Q: The target is an ATP-cone domain-containing protein from Candidatus Saccharibacteria: MRRVKRPKQIEFSEEQLREDLRREARVLNIHQGAADLIAGEVAIKLEKWLEDKPTITQSDLDRRIVMEVKKYNKDLAFILGERNKLI

The starting design is an antibody Fv: VH: EVQLLESGGGLVQPGGSLRLSCAASGFTFSSAEMSWVRQAPGKGLEWVSSISKSGSNTYYADSVKGRFTISRDNSKNTLYLQMNSLRAEDTAVYYCARLVDLDVRDYRQSLVWGQGTTVTVSS VL: QAVLTQPASLSASPGASASLTCTLRSGISDGNYVIYWYQQKPGSPPQYLLRYYSDALKQQGSGVPSRFSGSKDASANAGILLISGLQSEDEADYYCMIDFDDGHVFGGGTKLTVL

Predicted complex (target, then binder):
């Protein structure tokens, strides 16, 4: 699938993003359909952003995801970012 | 070209049964949530039922629960609606439709409606 | 209370604009839903026009003229379909729809007359 092999195994998964956004959208009373659309748009942008990034950290990826989500819904981005800090 | 073609409508007495079919072509049917929507004469649109792409999840309007069963056969690209215990208020044009598509990569070709098939429930 | 409320009818002149509203019931917010719009001409099935969540997340149906656009009015708790440069062929019924609970819910529809 998205199978760029790296020592750290830093891979972006649209399915994981979709699951994360669905979970946080439910907390915010945002309908699941909107979460799905946001996940798809963010995934397209992330895939393009990653094409020329030979080395990134998980933290870099997480911050970029939150930044892209914020363009569509700032509350969703905020909660996603706070969740990332607890992990 | 994306097409949905309904069949199986007709005149039936109250308490009777009908089975509607919808033949799909021009898109990947097995990837799509599908729906039935009806429209009574001179009235607006009423959602009737939806089914997930695999067929594992089915959903119904309260007005038809327990009487109607939605199903699909992905190998035949066909959607079905089994209608039992029909009532006069079920009289409508029944549309097969793909009402939503949440895949932004293939959005333009997916939100289509069939021509409808008419169901009349009358003594 | 209906989940979505649309005015039954609206009239506007050729070349003018029409603003069709789709008001969500109190207790749910337009900001939380993707709002879909459909056009239906007499004797024909409905046709998808567009969907709108926000300016960053919207989609025009294939072949739908750019004079059709979607928006939301948070103060009115409503989705808006704007049709500019009205033409006689825009005379039709217009329905909004959202995903609600486990299903879909349509508004009652607005009959647009172009006089």
């Amino acid at each position: 699938m998205r199978r760029v092999k790296r020592p750290k195994q830093i891979e972006f998964s649209e399915e994981q993003l979709r699951e994360d956004l669905r979970r946080e959208a439910r907390v915010l009373n945002i309908h699941q359909g909107a979460a799905d659309l946001i996940a798809g748009e963010v995934a397209i942008k992330l895939e393009k952003w990653l094409e020329d990034k030979p080395t990134i950290t998980q933290s870099d990826l997480d911050r970029r995801i939150v930044m892209e989500v914020k363009k569509y819904n700032k509350d969703l981005a905020f909660i996603l970012g706070e969740r990332n800090k607890l992990i | 070209e994306v097409q949905l073609l309904e069949s199986g409508g007709g005149l039936v007495q109250p308490g009777g049964s009908l089975r509607l079919s919808c033949a799909a072509s021009g898109f990947t049917f097995s990837s799509a949530e599908m729906s039935w929507v009806r429209q009574a004469p001179g009235k607006g649109l009423e959602w009737v039922s939806s089914i997930s792409k695999s067929g594992s999840n089915t959903y119904y309007a309260d007005s038809v629960k327990g009487r109607f069963t939605i199903s699909r056969d992905n190998s035949k690209n066909t959607l079905y609606l089994q209608m039992n215990s029909l009532r006069a208020e079920d009289t409508a044009v029944y549309y097969c439709a793909r009402l939503v598509d949440l895949d932004v990569r293939d959005y333009r070709q997916s939100l289509v409606w069939g021509q409808g098939t008419t169901v009349t429930v009358s003594s | 209370q209906a989940v979505l409320t649309q005015p039954a009818s609206l009239s506007a002149s050729p070349g003018a604009s029409a603003s069709l509203t789709c008001t969500l019931r109190s207790g749910i917010s337009d900001g939380n839903y993707v709002i879909y719009w459909y056009q239906q001409k007499p004797g024909s099935p409905p046709q998808y026009l567009l969907r709108y969540y926000s300016d960053a997340l919207k989609q025009q149906g294939s072949g739908v003229p750019s004079r059709f656009s979607g928006s939301k009015d948070a103060s009115a708790n409503a989705g808006i379909l704007l049709i500019s440069g009205l033409q006689s062929e825009d005379e039709a019924d217009y329905y909004c729809m959202i995903d609600f609970d486990d299903g879909h819910v349509f508004g009652g529809g607005t009959k647009l007359t172009v006089l």

Where do they meet?

A: Every structure and binding outcome here is predicted, and none is measured. Numbering is sequential along each chain, and antibody residues are marked VH or VL.

In CDR-H3, VH Leu102 and Val104 lie along the target helix that carries Leu37, while VH Arg105 forms salt bridges with target Glu14 and Glu47. VL Leu57, in CDR-L2, sits between that helix and target Tyr72. CDR-L1 and CDR-L3 meet the target loop around His31.

Q: In the first round, does VL Val34Leu compromise binding relative to the start?

A: Yes, it is predicted to. The CDR-L1 valine rests against target Ala34 and Leu37, and with leucine there is no reliable bound structure. Space beside the helix may be too tight for a longer side chain. Valine stays.

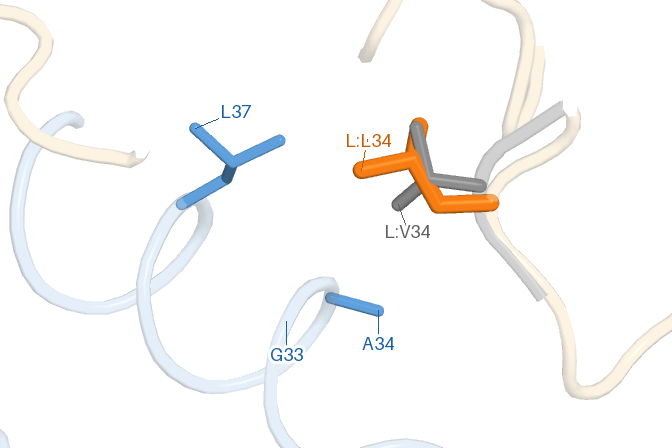
VL Val34Leu beside target Gly33, Ala34 and Leu37, with the old side chain gray, the new one orange and target residues blue. Here and below, any dashes link polar atoms that lie close in one sampled model; the description keeps to bonds found in a majority of the models.

Q: Is the VH Leu102Val variant a weaker or stronger partner?

A: Apparently neither, as modelled. Leucine covers target Gly33, Asp36 and Leu37, whereas the shorter valine only grazes Asp36. Leucine's extra packing therefore seems to contribute little. With no gain, the start remains the best design so far.

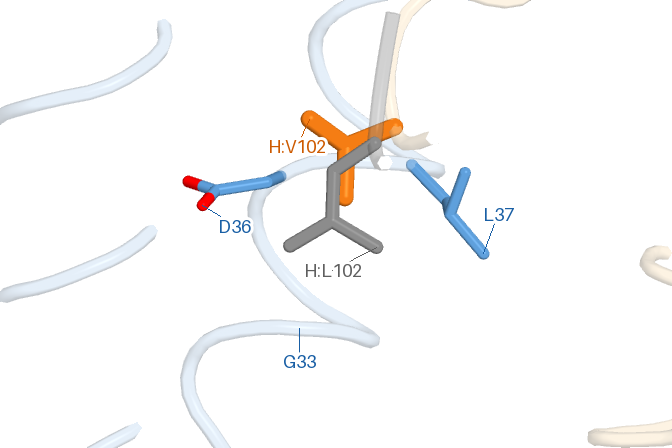
VH Leu102Val beside target Gly33, Asp36 and Leu37.

Q: Is VH Asp101Met/Leu102Met a gain or a loss?

A: A large predicted loss. VH Asp101 brushes target Leu37 and VH Leu102 lies against the helix, but the double methionine variant cannot be placed with confidence. Neither mutation can be blamed alone, and both are dropped.

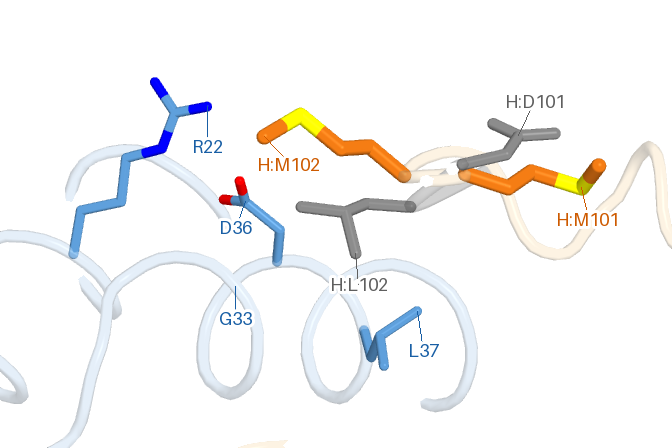
VH Asp101Met/Leu102Met with target Arg22, Gly33, Asp36 and Leu37.

Q: Does VL Tyr33His/Asp99Glu compromise binding?

A: No, it is a large predicted improvement. Both positions touch target His31 before and after, so the contacts do not explain it. A smaller ring and a longer acidic side chain may fit better around that histidine, though their effects cannot be separated. This becomes the best design so far.

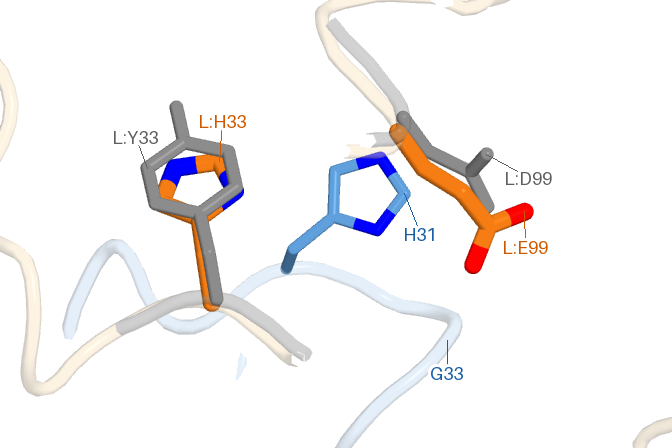
VL Tyr33His/Asp99Glu near target His31 and Gly33.

Q: On that background, does VH Leu102Lys make a weaker or stronger partner?

A: Stronger, the prediction suggests. Leucine here contacts target Asp36 and Leu37. Lysine lies against Asp36, forms a salt bridge with it and adds a backbone hydrogen bond with target Arg18. A polar side chain plausibly suits this acidic spot better than pure hydrocarbon. Lysine is carried forward.

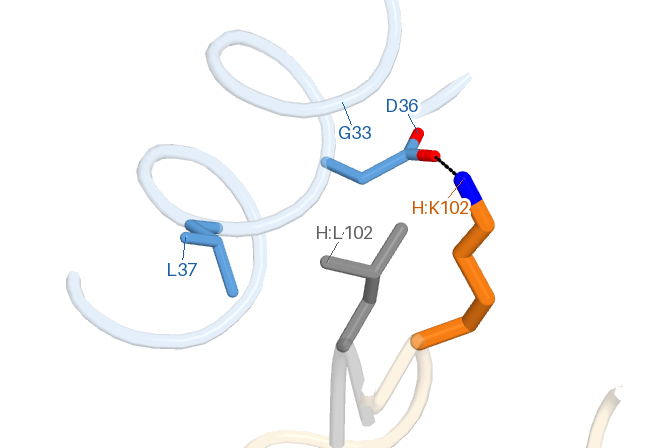
VH Leu102Lys beside target Gly33, Asp36 and Leu37.

Q: Is VL His33Lys/Glu99His a gain or a loss?

A: Seemingly a large loss in computed binding. Both outgoing residues rest on target His31, and the variant has no dependable bound arrangement. Adding a positive charge while removing a negative one may upset that histidine's surroundings. The pair is discarded.

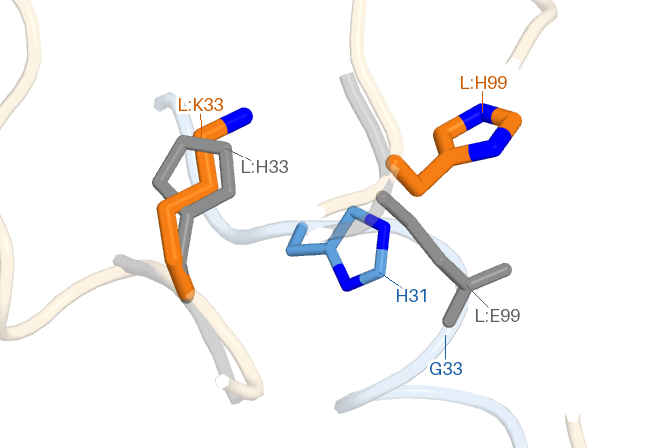
VL His33Lys/Glu99His near target His31 and Gly33.

Q: Does VH Asp101Asn/Val104Pro compromise binding relative to the best design so far?

A: No, predicted binding improves. VH Asn101 grazes target Leu37 just as the aspartate does. Proline keeps valine's contacts with target Gly40 and Glu41 but trades Leu37 for Ile44, while VH Lys102 gains target Gly33 and Leu37. Proline may stiffen the loop, or losing a negative charge may help near an acidic helix. Both mutations are kept.

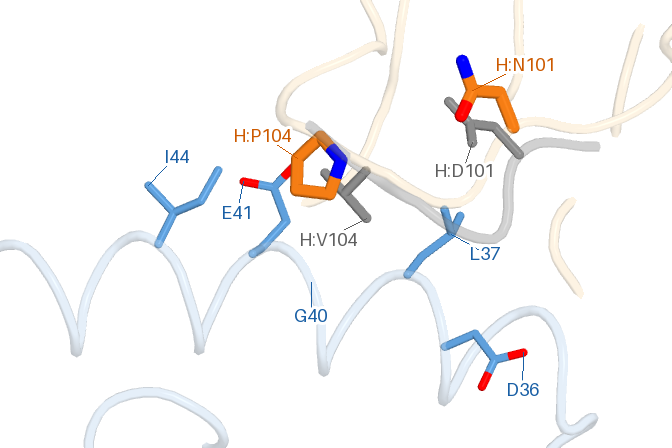
VH Asp101Asn/Val104Pro along target Asp36, Leu37, Gly40, Glu41 and Ile44.

Q: Is the VL Phe100His variant weaker or stronger?

A: Apparently neither, by prediction. Either ring in this CDR-L3 position only skims target His31, which may be why the exchange matters little. Phenylalanine stays.

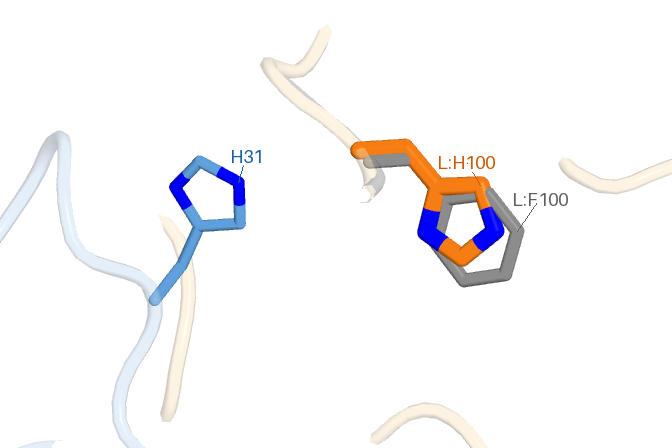
VL Phe100His near target His31.

Q: Is VL Leu57Asp a gain or a loss?

A: A large loss is expected. Leucine nestles among target Leu37, Ile38, Glu41 and Tyr72, and aspartate leaves no trustworthy complex. The likely cost is putting a short, charged group into a mostly hydrophobic patch, next to another acid. Leucine is retained.

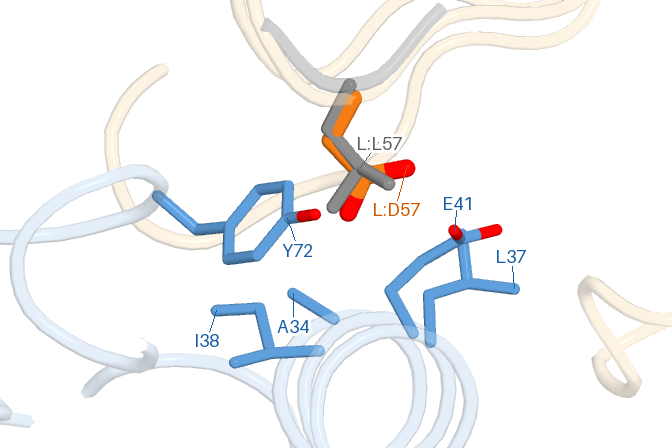
VL Leu57Asp laid onto the earlier design's pose, with target Leu37, Ile38, Glu41 and Tyr72.

Q: Does VL Arg51Thr compromise binding?

A: No, it is predicted to match the best design so far. This framework arginine leans on target Leu37, while threonine makes no consistent contact. That interaction seems dispensable, but removing it gains nothing, so arginine stays.

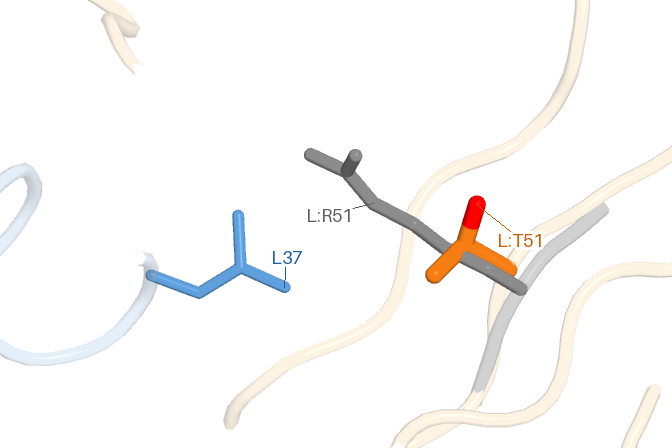
VL Arg51Thr near target Leu37.

Q: Does VL Asp101Asn make a weaker or stronger partner?

A: Neither, as modelled. Both residues make a backbone hydrogen bond with target His31, which apparently does not need the charge at this CDR-L3 position. Aspartate remains.

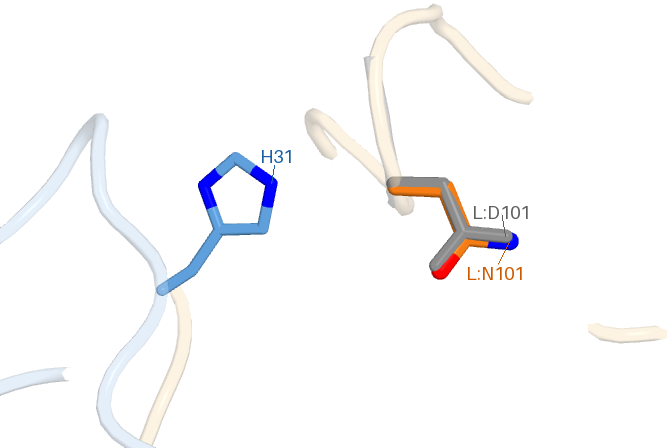
VL Asp101Asn beside target His31.

Q: Is VH Arg105Tyr/VL Leu57Asn a gain or a loss?

A: A large predicted loss, with no convincing bound structure. Arginine pairs with target Glu14 and Glu47 and lies across Ile44, and tyrosine cannot form those salt bridges. Asparagine meanwhile brings a polar group to leucine's hydrophobic patch. Either change could be responsible, and neither is kept.

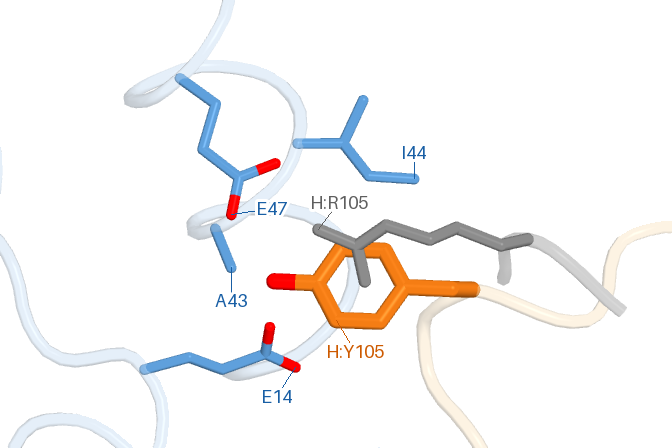
VH Arg105Tyr laid onto the earlier design's pose, with target Glu14, Ala43, Ile44 and Glu47.

Q: Does VH Pro104Gln compromise binding?

A: No, computed binding is about the same. Glutamine touches target Gly40, Glu41 and Ile44 just as proline does, which argues against proline's rigidity being essential. Proline stays.

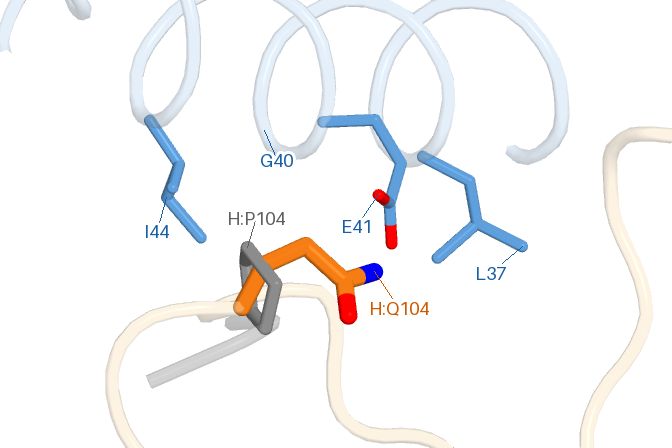
VH Pro104Gln along target Leu37, Gly40, Glu41 and Ile44.

Q: Is the VL His33Pro/Val34Thr variant weaker or stronger?

A: Much weaker, the prediction suggests. Proline still meets target His31, and threonine keeps target Leu37 but loses Ala34. Nearby, VL Asn32 loses its hydrogen bond and packing with target Asn29, and VH Lys102 leaves target Gly33, although VL Glu99 gains a backbone hydrogen bond with His31. The pair may distort CDR-L1, and it is dropped.

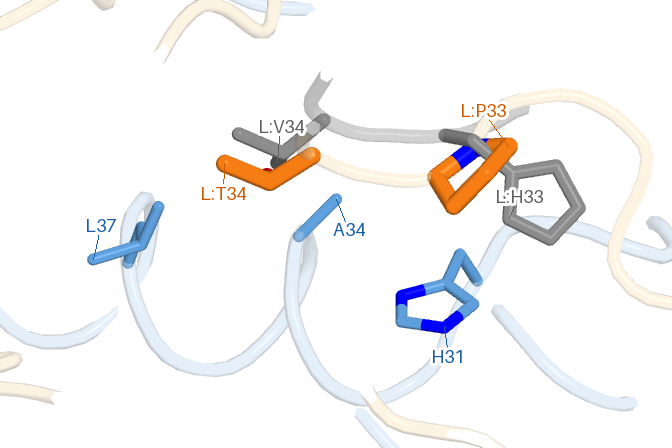
VL His33Pro/Val34Thr with target His31, Ala34 and Leu37.

Q: Is VL Glu99Asp/Phe100Asp a gain or a loss?

A: Seemingly a large loss in predicted binding. Both positions keep their contact with target His31, and VL Asp99 and Asp101 even add hydrogen bonds to it, while VH Lys102 loses target Gly33. These contacts hardly explain so large a drop. Three consecutive aspartates may crowd too much charge into CDR-L3, or glutamate's reach may matter. Neither mutation is kept.

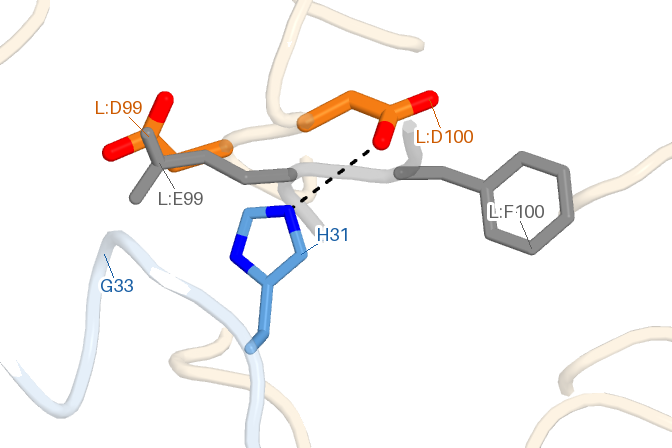
VL Glu99Asp/Phe100Asp near target His31 and Gly33.

Q: Does VL Val34Ala/Arg51Leu compromise binding?

A: No, it is expected to match the best design so far. Alanine only brushes target Ala34 and Leu37, where valine sits firmly, and leucine takes over arginine's contact with Leu37. VL Tyr53 gains target Ile38, and VH Lys102 exchanges its salt bridge to target Asp36 for a backbone hydrogen bond with Arg18. These shifts may cancel out, and the pair is not adopted.

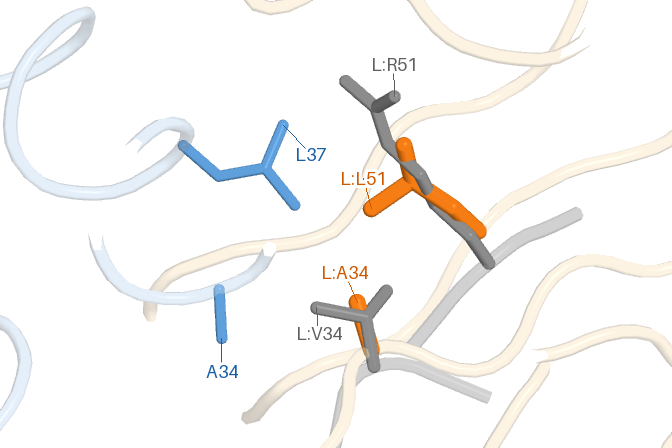
VL Val34Ala/Arg51Leu beside target Ala34 and Leu37.

Q: Is the VH Lys102His variant a weaker or stronger partner?

A: Apparently neither, by prediction. Histidine covers target Gly33, Asp36 and Leu37 like lysine but lacks the salt bridge, and VL Leu57 loses target Ile38. A polar residue that packs here thus seems sufficient without an ion pair. Lysine stays.

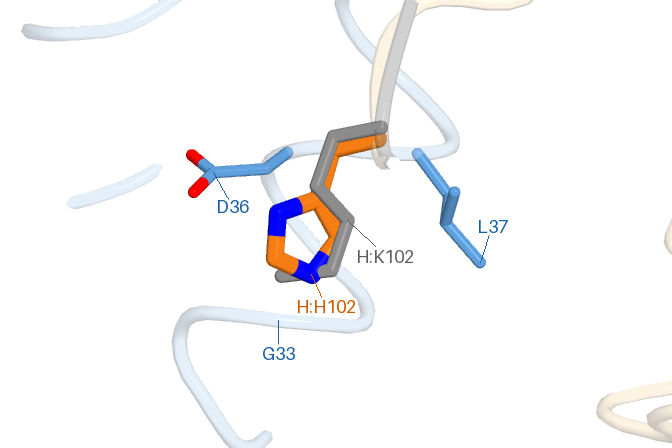
VH Lys102His beside target Gly33, Asp36 and Leu37.

Q: Is VL Asn32Ser/Glu99Asn a gain or a loss?

A: A large computed loss. Serine preserves the hydrogen bonds to the backbone of target Asn29 and His31 but loses asparagine's packing against Asn29 and Ile30. VL Asn99 still touches target His31, now without a charge, and VH Lys102 loses target Gly33. Reduced packing, the missing acid or both may be the cause. The pair is rejected.

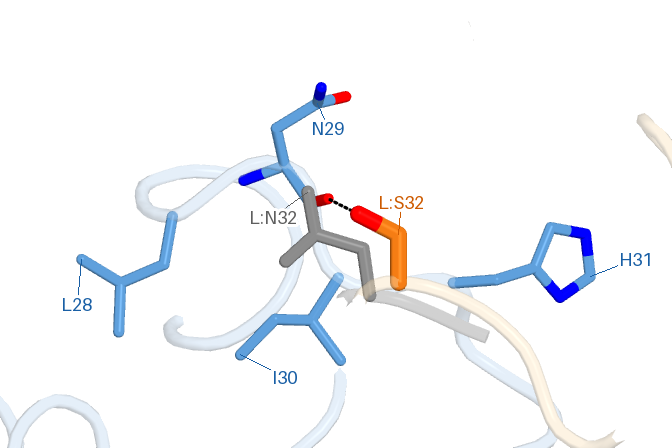
VL Asn32Ser with target Leu28, Asn29, Ile30 and His31.

Q: Which design is best overall?

A: The one carrying VH Asp101Asn/Leu102Lys/Val104Pro and VL Tyr33His/Asp99Glu. It is predicted to bind far better than the start, with a confidently modelled interface. Its sequence is: VH: EVQLLESGGGLVQPGGSLRLSCAASGFTFSSAEMSWVRQAPGKGLEWVSSISKSGSNTYYADSVKGRFTISRDNSKNTLYLQMNSLRAEDTAVYYCARLVNKDPRDYRQSLVWGQGTTVTVSS VL: QAVLTQPASLSASPGASASLTCTLRSGISDGNHVIYWYQQKPGSPPQYLLRYYSDALKQQGSGVPSRFSGSKDASANAGILLISGLQSEDEADYYCMIEFDDGHVFGGGTKLTVL

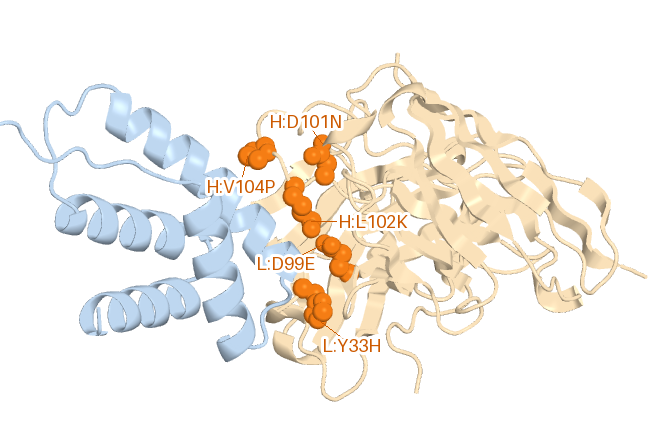
The whole final complex, with the target pale blue, the binder pale orange and side chains that differ from the start as orange spheres.

Q: What does this target want from a binder?

A: Along its acidic helix, the predictions favor lysine or histidine at VH 102, beside target Asp36. They favor proline or glutamine at VH 104, over target Gly40 to Ile44, in combination with VH Asn101. VH Arg105 pairs with target Glu14 and Glu47 and seems worth keeping, though it is never changed alone.

Around target Leu37, they favor hydrophobic leucine at VL 57 and a small residue such as valine at VL 34. At the target's His31 loop, the favored set is VL Asn32, His33 and Glu99. Every variant that replaces that glutamate fares far worse, though always alongside a second mutation. VL 51 is tolerant, and VL His100 and VL Asn101 are each accepted.

The predictions argue against aspartate at VL 57 and leucine at VL 34. With less certainty, because the changes come in pairs, they also argue against asparagine at VL 57, lysine or proline at VL 33, methionines at VH 101 and 102, and a run of aspartates in CDR-L3.